# Reading a nanobody interface with a DUF2750 protein

Target, a DUF2750 domain-containing protein from Ferrimonas: MINMNTVSDTVKRFVDATFEGRGFWGLTKGDEWVICDSAQFENADVLPLWSSESAAREHCVEEWEEYEVAMIPLEDFFEIWLNELNQDGVLIGCDWQLSLDGEEIDAMELAKLYQA

Starting nanobody (VHH): QVKLEESGGGLVQAGGSLRLSCAASGSLVLTKALGWFRQAPGKEREFVADISLGDGDTYYADSVKGRFTIYRDNYKNTVYLQMNSLKPEDTAVYYCNAEKISRGRQYWGQGTQVTVSS

In silico complex, binder last:
Amino acid sequence: MINMNTVSDTVKRFVDATFEGRGFWGLTKGDEWVICDSAQFENADVLPLWSSESAAREHCVEEWEEYEVAMIPLEDFFEIWLNELNQDGVLIGCDWQLSLDGEEIDAMELAKLYQA
Amino acid sequence: QVKLEESGGGLVQAGGSLRLSCAASGSLVLTKALGWFRQAPGKEREFVADISLGDGDTYYADSVKGRFTIYRDNYKNTVYLQMNSLKPEDTAVYYCNAEKISRGRQYWGQGTQVTVSS
């Protein structure tokens, strides 16, 4: 039995907001997306994503000042990104605040929350 | 996943030129760079050149600087290697390479033979 009742409120709000907004917002330079080291796991990468353009744009400061915000449409996430994220073992950062502390979740586990 | 298909190899005389092409099909999601490696018979595969998908910066092995140029057609997801002033020591199988952002992952094409005759 999947322990779905332990999913944080932050992740639940992220799922609801990205479903309503039909996508995810991340940071890019050219065709390259921002990836961070995981705070929880050694040798794991995290793709930080935000549920709104404005939330993502708040992070275009300091070392990320030259980056642009870009949207991953919800359909593209499930059709293209999910498989690549799973193959590469990349976690999803969910609506991180400026401290860059925040929820990290496996991409396949995140995807299950859209089917509930 | 990305698939890489090289073309443009062949036989050329020393001092001549060739242009290699690498068509990337599938997804370039989470890809950091596209580039070229080569392997001569009995030798280890060596880096030739790459181009960053982020800022478009290019890097070259010392042995090819000034003679080879890597460039990309973003609309076609194709990377090219223009090889000028070819020497017999450039003879090798040339492999297209995609370097993923994730740790240590690389994808390779099947290779295309370049033979430089004296």

Numbering is sequential along each chain, with no antibody scheme applied. Structures and binding outcomes alike are predictions, with no measured affinities behind them.

The site is acidic. It includes a helical surface bearing W81, E84, L85 and D88, a stretch from K29 to I35, and a patch around N43 and D45. The binder initially sets CDR1 against the helix, CDR2 beside target D31, and a positively charged CDR3 among the acidic side chains. Each variant is compared with the baseline, the best design up to that point.

## CDR2 and the target's D31 loop

If the binder is given L to W at position 53 and G to S at position 54, both in CDR2, it is predicted to bind much worse. In the baseline, binder L53 forms a backbone hydrogen bond with target D31, and G54 grazes target K29, G30 and E32. The variant has no reliable pose. Both side chains grow, so crowding is plausible, but either could be responsible.

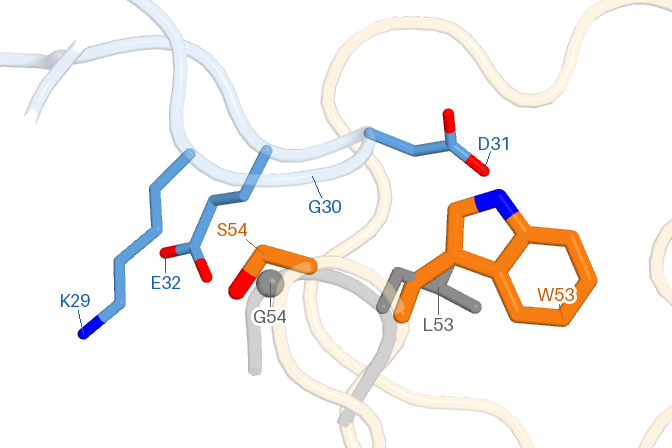
Binder positions 53 (L to W) and 54 (G to S) are overlaid on the baseline pose near target K29 to E32, with old side chains gray, new ones orange and target residues blue. In every panel, a dashed line is a polar contact in that particular model; a bond that most other predictions lack is treated as absent in the text.

In the variant with G to H at position 54 and R to G at position 103, in CDR3, the predicted interaction is greatly weakened. Binder R103 normally hydrogen-bonds to the backbone of target N43 and forms a salt bridge with D45. Glycine cannot supply that charge, while histidine adds bulk to CDR2. No dependable pose emerges to distinguish these effects.

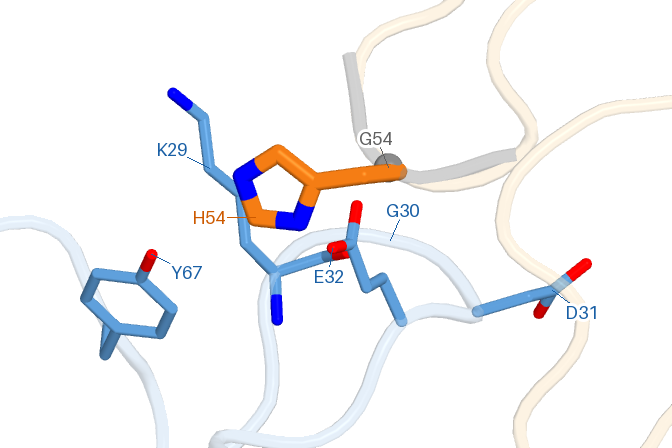
G to H at position 54 is overlaid on the baseline pose near target K29 to E32 and Y67.

## CDR1 and the target helix

Versus the baseline, the variant with L to D at position 30 (CDR1) and D to K at position 55 (CDR2) is expected to be a far weaker binder. Binder L30 rests against target E84, L85 and D88, while D55 brushes target K29. The new pose is uncertain, but both substitutions could bring like charges together.

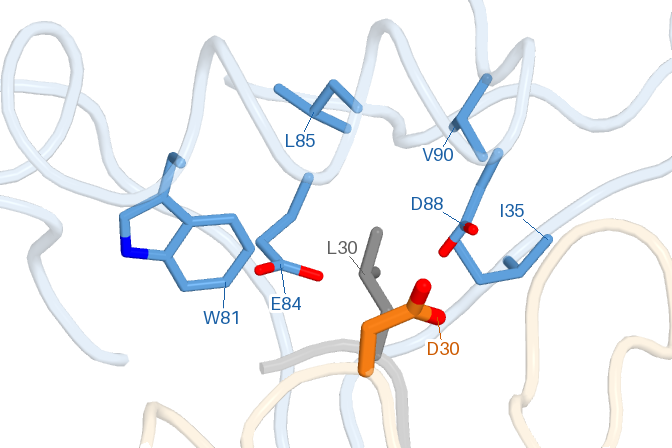
L to D at position 30 is overlaid on the baseline pose near target E84, L85 and D88.

For L to F at position 30 alone, the computed outcome is strongly negative for binding. Phenylalanine keeps the hydrophobic character, yet the complex cannot be placed with confidence. Its rigid ring may fit poorly where leucine meets the helix.

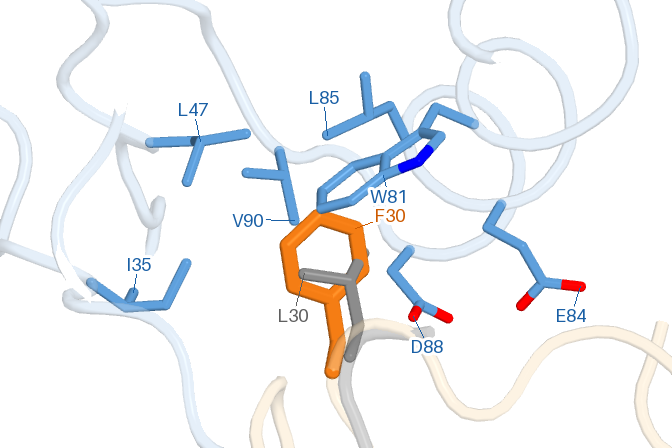
L to F at position 30 is shown with target W81, E84, L85 and D88.

Our model suggests that L to M at position 30 greatly hinders recognition of the target. Methionine is flexible and close to leucine in size, but again no trustworthy pose results. This position seems to need leucine's particular branched shape as well as its hydrophobicity.

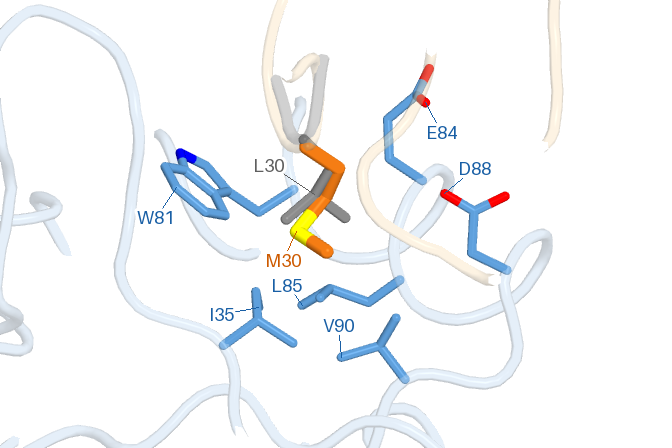
L to M at position 30 is shown with target W81, E84, L85 and D88.

## Around target D31 and E32

When you put K to R at position 32 (CDR1) and L to F at position 53 into the binder, predicted affinity rises. Binder K32 only skims target E32, whereas arginine, with its broad charged tip, forms a salt bridge there. F53 keeps the backbone bond to target D31 and also lies against that residue. Farther away, binder R103 engages target D45 more closely. Either substitution may contribute, and both enter the baseline.

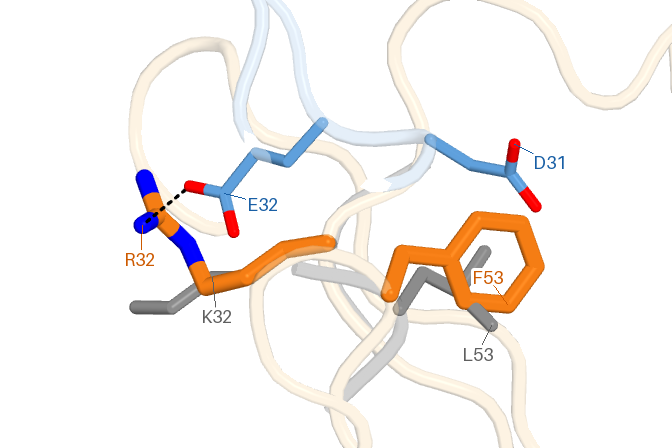
K to R at position 32 and L to F at position 53 are shown with target D31 and E32.

If the binder is given G to V at position 54 and K to H at position 100, in CDR3, it is expected to bind much worse. In this baseline, the backbone of binder G54 hydrogen-bonds to target G30 and E32, and K100 forms a salt bridge with target E84. The variant finds no convincing pose. Valine could obstruct the close backbone approach, and histidine is shorter than lysine and mostly uncharged.

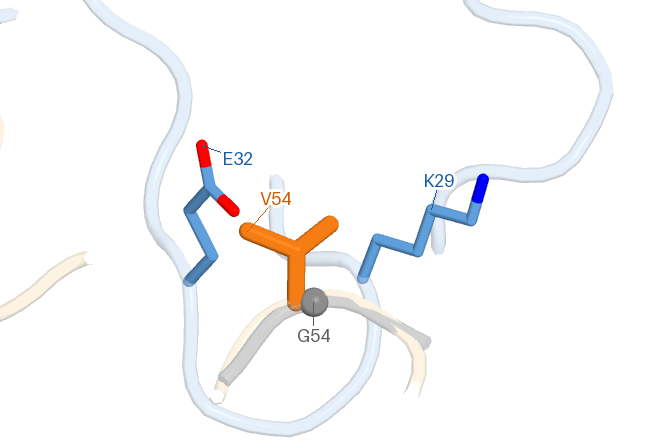
G to V at position 54 is overlaid on the baseline pose near target K29 and E32.

In the variant with only G to W at position 54, the modelled interaction is severely weakened. The pose is again unresolved, and here position 54 alone accounts for the loss. Glycine probably provides the room or backbone flexibility needed to bond with the target loop.

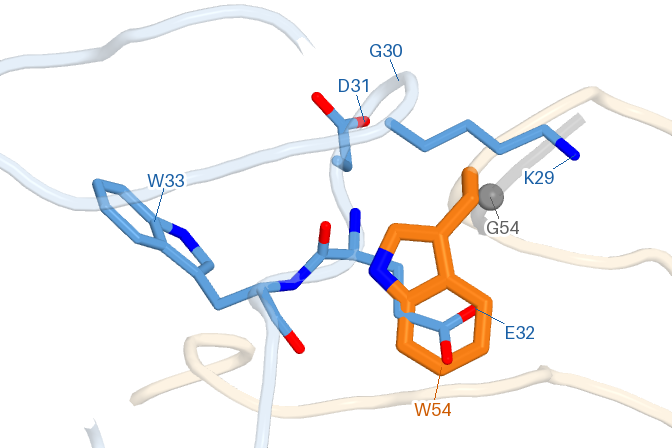
G to W at position 54 is overlaid on the baseline pose near target K29 to W33.

## Where CDR3 and CDR1 meet the target

Versus the baseline, the variant with S to A at position 102, in CDR3, is predicted to be the stronger binder. Serine hydrogen-bonds to target D88, while alanine only lightly contacts I35, D45, D88 and V90. Binder R103 also loses some packing against D45, so the contacts do not explain the gain. Perhaps a methyl group suits the neighboring I35 and V90 better than a partly buried hydroxyl does. A102 is carried forward.

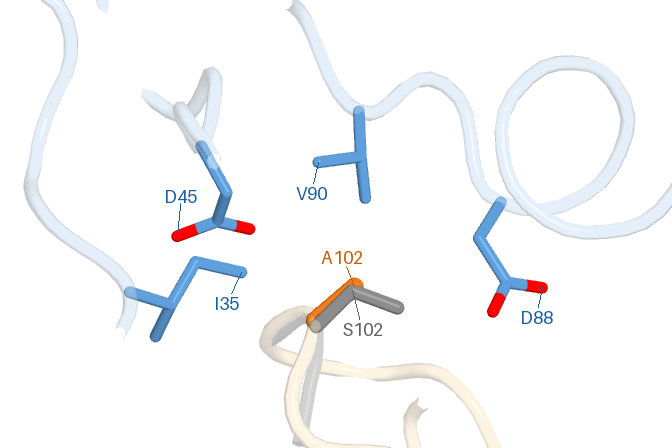
S to A at position 102 is shown with target I35, D45, D88 and V90.

For I to Y at position 101, also in CDR3, the computed outcome is sharply negative for binding. Isoleucine sits against target E32 and I35, while tyrosine yields no credible pose. A large aromatic ring may be hard to accommodate there.

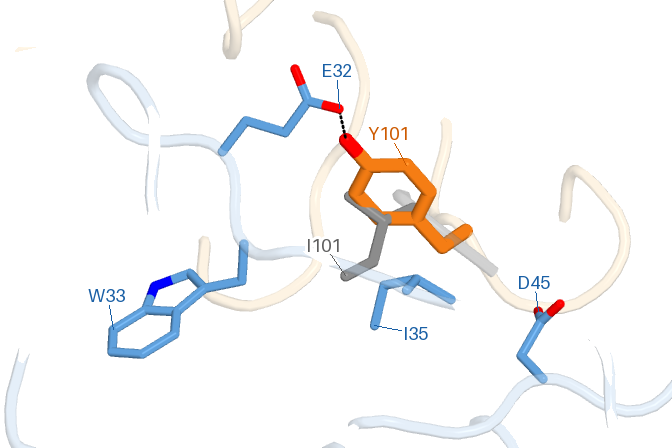
I to Y at position 101 is shown with target E32, W33, I35 and D45.

Our model suggests that L to Y at position 28, in CDR1, strongly hinders recognition. Leucine has no consistent target contact, and tyrosine just reaches target E84. Binder V29 gains a backbone hydrogen bond to E84 but loses contact with target I80. These small changes hardly explain the loss; position 28 may help shape the loop.

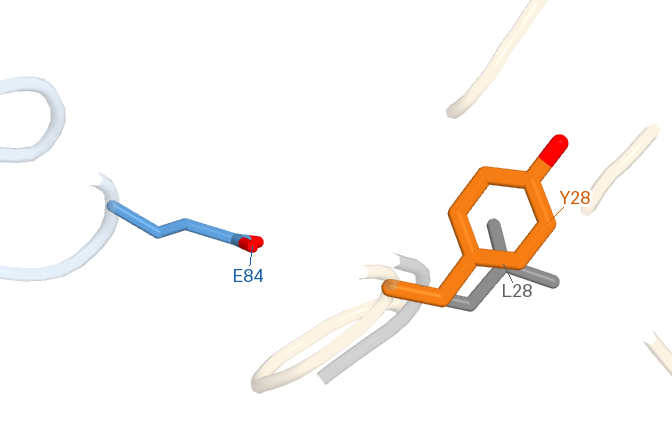
L to Y at position 28 is shown with target E84.

When you put V to I at position 29 and L to V at position 30 into CDR1, predicted affinity falls steeply. Binder V29 lies against target I80, W81 and E84, and L30 against W81, E84 and L85. No reliable pose survives these conservative substitutions. Their effects cannot be separated, but the result fits a helix surface that is selective about shape.

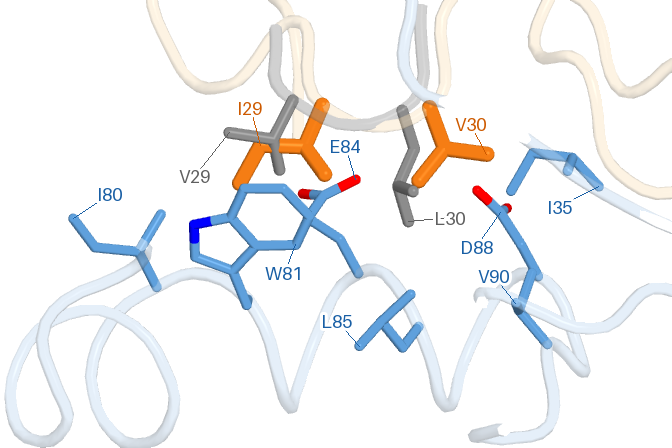
V to I at position 29 and L to V at position 30 are shown with target I80, W81, E84 and L85.

If CDR3 is given I to Q at position 101 and R to L at position 105, the binder is predicted to bind better. Q101 retains the contacts with target E32 and I35, reaches W33, and hydrogen-bonds to its backbone, which isoleucine's side chain cannot do. L105 rests on target D88, as arginine does in the baseline. Binder Q1 gains a backbone bond to target Q87, and binder L30 trades E84 for W33, while V29 loses I80. Glutamine's slim, polar side chain is a plausible cause, though untested alone. Both substitutions join the baseline.

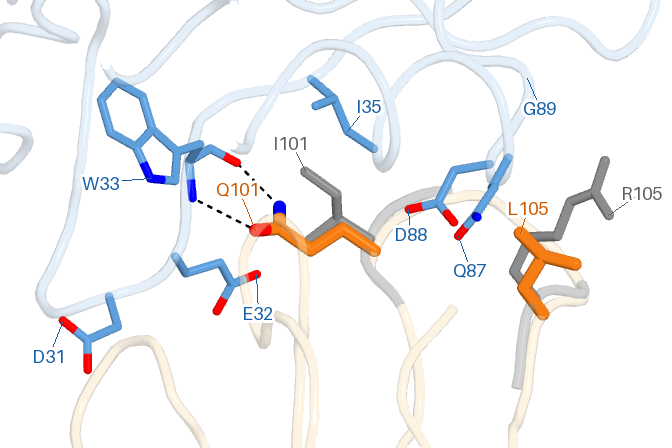
I to Q at position 101 and R to L at position 105 are shown with target E32, W33, I35 and D88.

## Around target D88

In the variant with L to I at position 105 and Y to F at position 107, both in CDR3, the predicted interaction is about preserved. Isoleucine contacts target D88 as leucine does, while phenylalanine drops tyrosine's faint contact with it. Binder A102 settles against D88, and Q1 loses its bond to target Q87. This edge appears tolerant of modest changes, and the baseline stays.

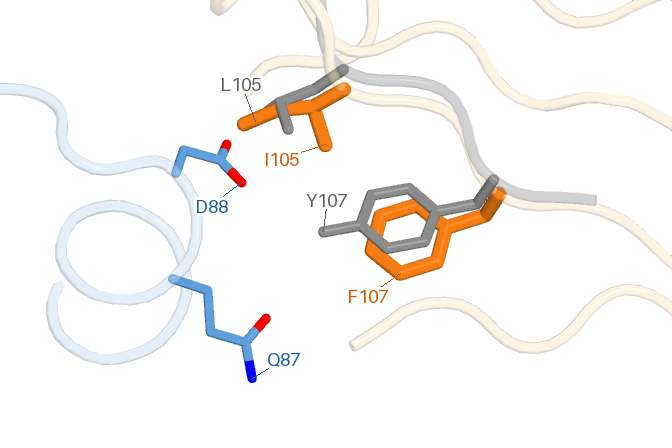
L to I at position 105 and Y to F at position 107 are shown with target Q87 and D88.

Versus the baseline, the variant with V to Y at position 29 and K to H at position 100 is expected to be much the weaker binder. Tyrosine adds hydrogen bonds to target D88 and the backbone of E84 and L85. However, histidine replaces lysine's salt bridges to E84 and D88 with a hydrogen bond to D88. Binder L30 also loses target L85, while Q1 and R103 lose bonds to target Q87 and A44, respectively. The new bonds apparently cannot offset the lost charge pairing and disturbed packing.

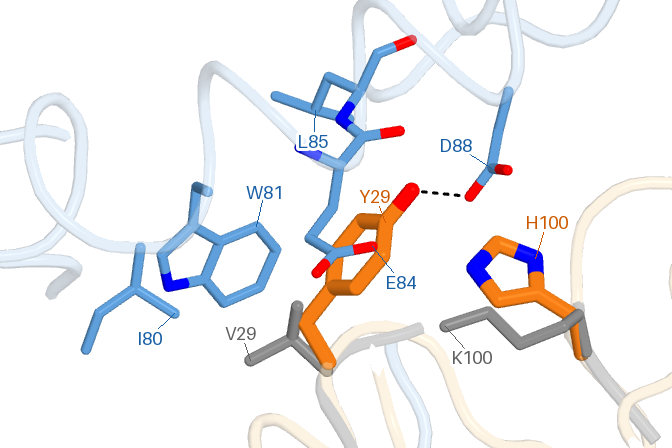
V to Y at position 29 and K to H at position 100 are shown with target W81, E84, L85 and D88.

For A to L at position 102, the computed outcome is heavily negative for binding. Leucine presses against target D45, D88 and V90, which alanine merely grazes. Meanwhile, binder K100 loses its salt bridge to D88, L30 loses target L85, and Q1 loses target Q87. The larger side chain may wedge the surfaces apart.

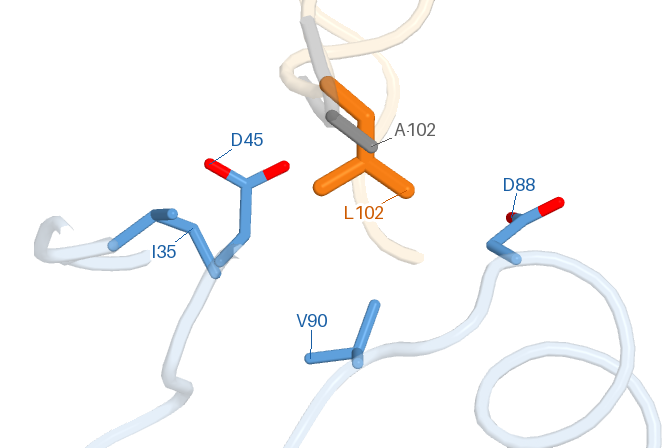
A to L at position 102 is shown with target I35, D45, D88 and V90.

## From the helix to target E32 and D45

Our model suggests that S to Y at position 27, in CDR1, with Q to W at position 101 greatly hinders recognition. Position 27 exchanges contact with target E84 for I80. W101 keeps E32 but loses I35 and W33, including the backbone bond. Binder V29 and L30 gain backbone bonds to E84, yet binder Q1, L30 and G54 lose contacts elsewhere. This fits the idea that rings are unsuitable at 101, though Y27 may contribute.

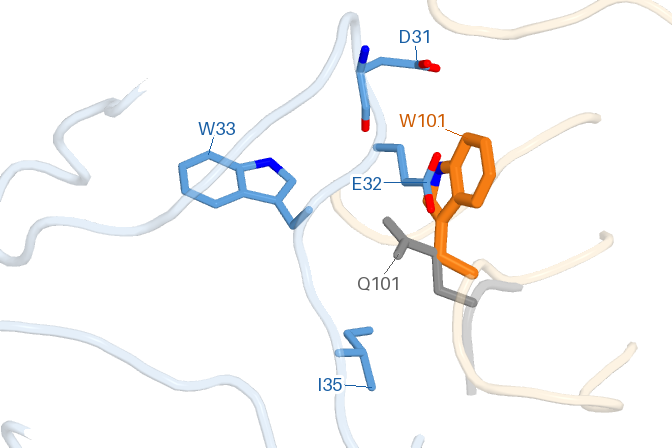
Q to W at position 101 is shown with target D31, E32, W33 and I35.

When you put R to T at position 32 into the binder, predicted affinity falls. In this baseline arginine only skims target E32, as does threonine, so a broken salt bridge is not the explanation. Binder Y107 gains a hydrogen bond to target D88, but L30 loses L85, G54 loses its bond to E32, and Q101 loses packing against W33. Arginine may support neighboring loops or offer general attraction to the acidic surface.

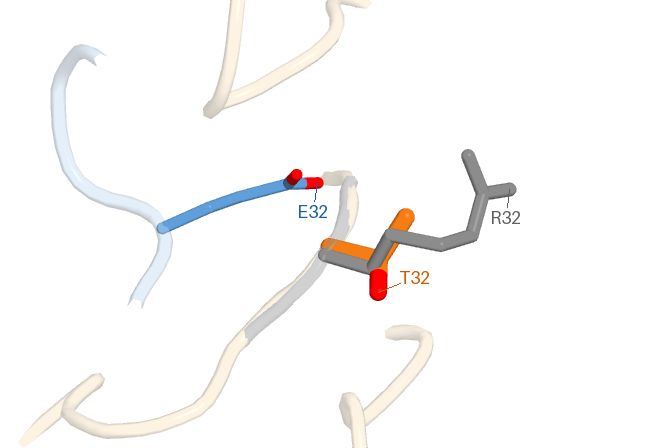
R to T at position 32 is shown with target E32.

If the binder is given G to A at position 54 and R to I at position 103, it is predicted to bind far worse. A54 lacks glycine's backbone bonds to target G30 and E32. R103's salt bridges to target D37 and D45 disappear, along with its contacts to N43 and A44. The pose shifts, placing I103 against target W81. Either substitution could remove an anchor.

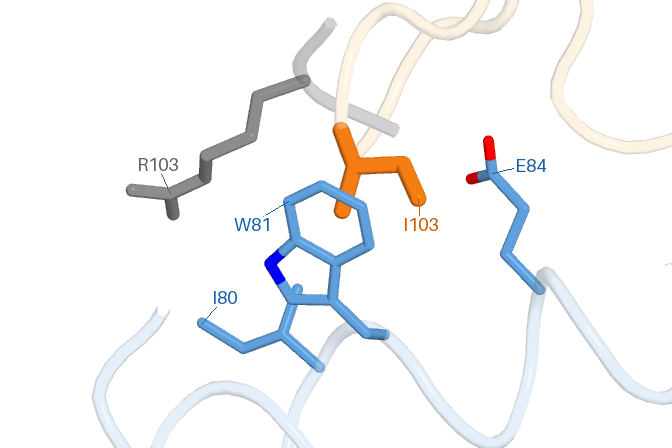
R to I at position 103 is shown near target I80, W81 and E84, with the old binder overlaid on the new pose.

## What this target wants from a binder

The best design carries R32, F53, Q101, A102 and L105. It has a confidently modelled interface and is predicted to bind far better than the start.

Final sequence: QVKLEESGGGLVQAGGSLRLSCAASGSLVLTRALGWFRQAPGKEREFVADISFGDGDTYYADSVKGRFTIYRDNYKNTVYLQMNSLKPEDTAVYYCNAEKQARGLQYWGQGTQVTVSS

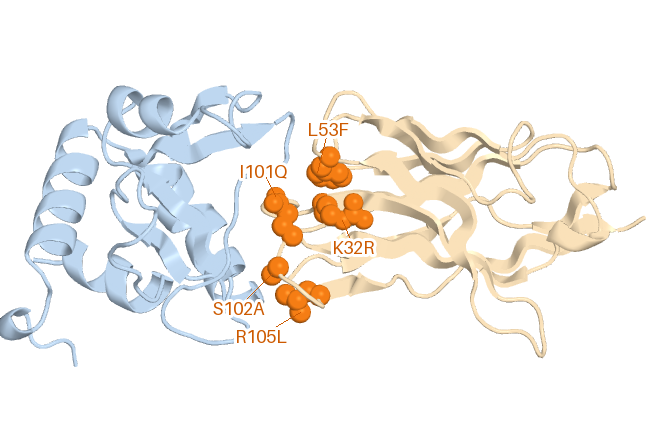
The final complex shows the target in pale blue and the binder in pale orange, with side chains that differ from the start as orange spheres.

The predictions favor closely fitted aliphatic residues against the helix: binder V29 on target W81 and E84, and especially L30 on W33, W81 and L85. They favor long, positive side chains facing the acidic groups, with binder K100 at target E84 and D88, R103 at D37 and D45, and framework R72 at D31. These are supported by their contacts, since none is varied alone. Arginine is also preferred to threonine at binder position 32.

Along target G30 to W33, the predictions favor backbone hydrogen bonding, with binder F53 and G54 close to the loop and Q101 reaching W33. Position 102 does best with a small nonpolar side chain, while 105 accepts leucine or isoleucine.

They argue against replacing binder L30 or G54, removing the charges at 100 and 103, placing large rings at 28 or 101, and filling position 102 with a bulky residue. On this surface, an added contact is a poor trade when it displaces its neighbors.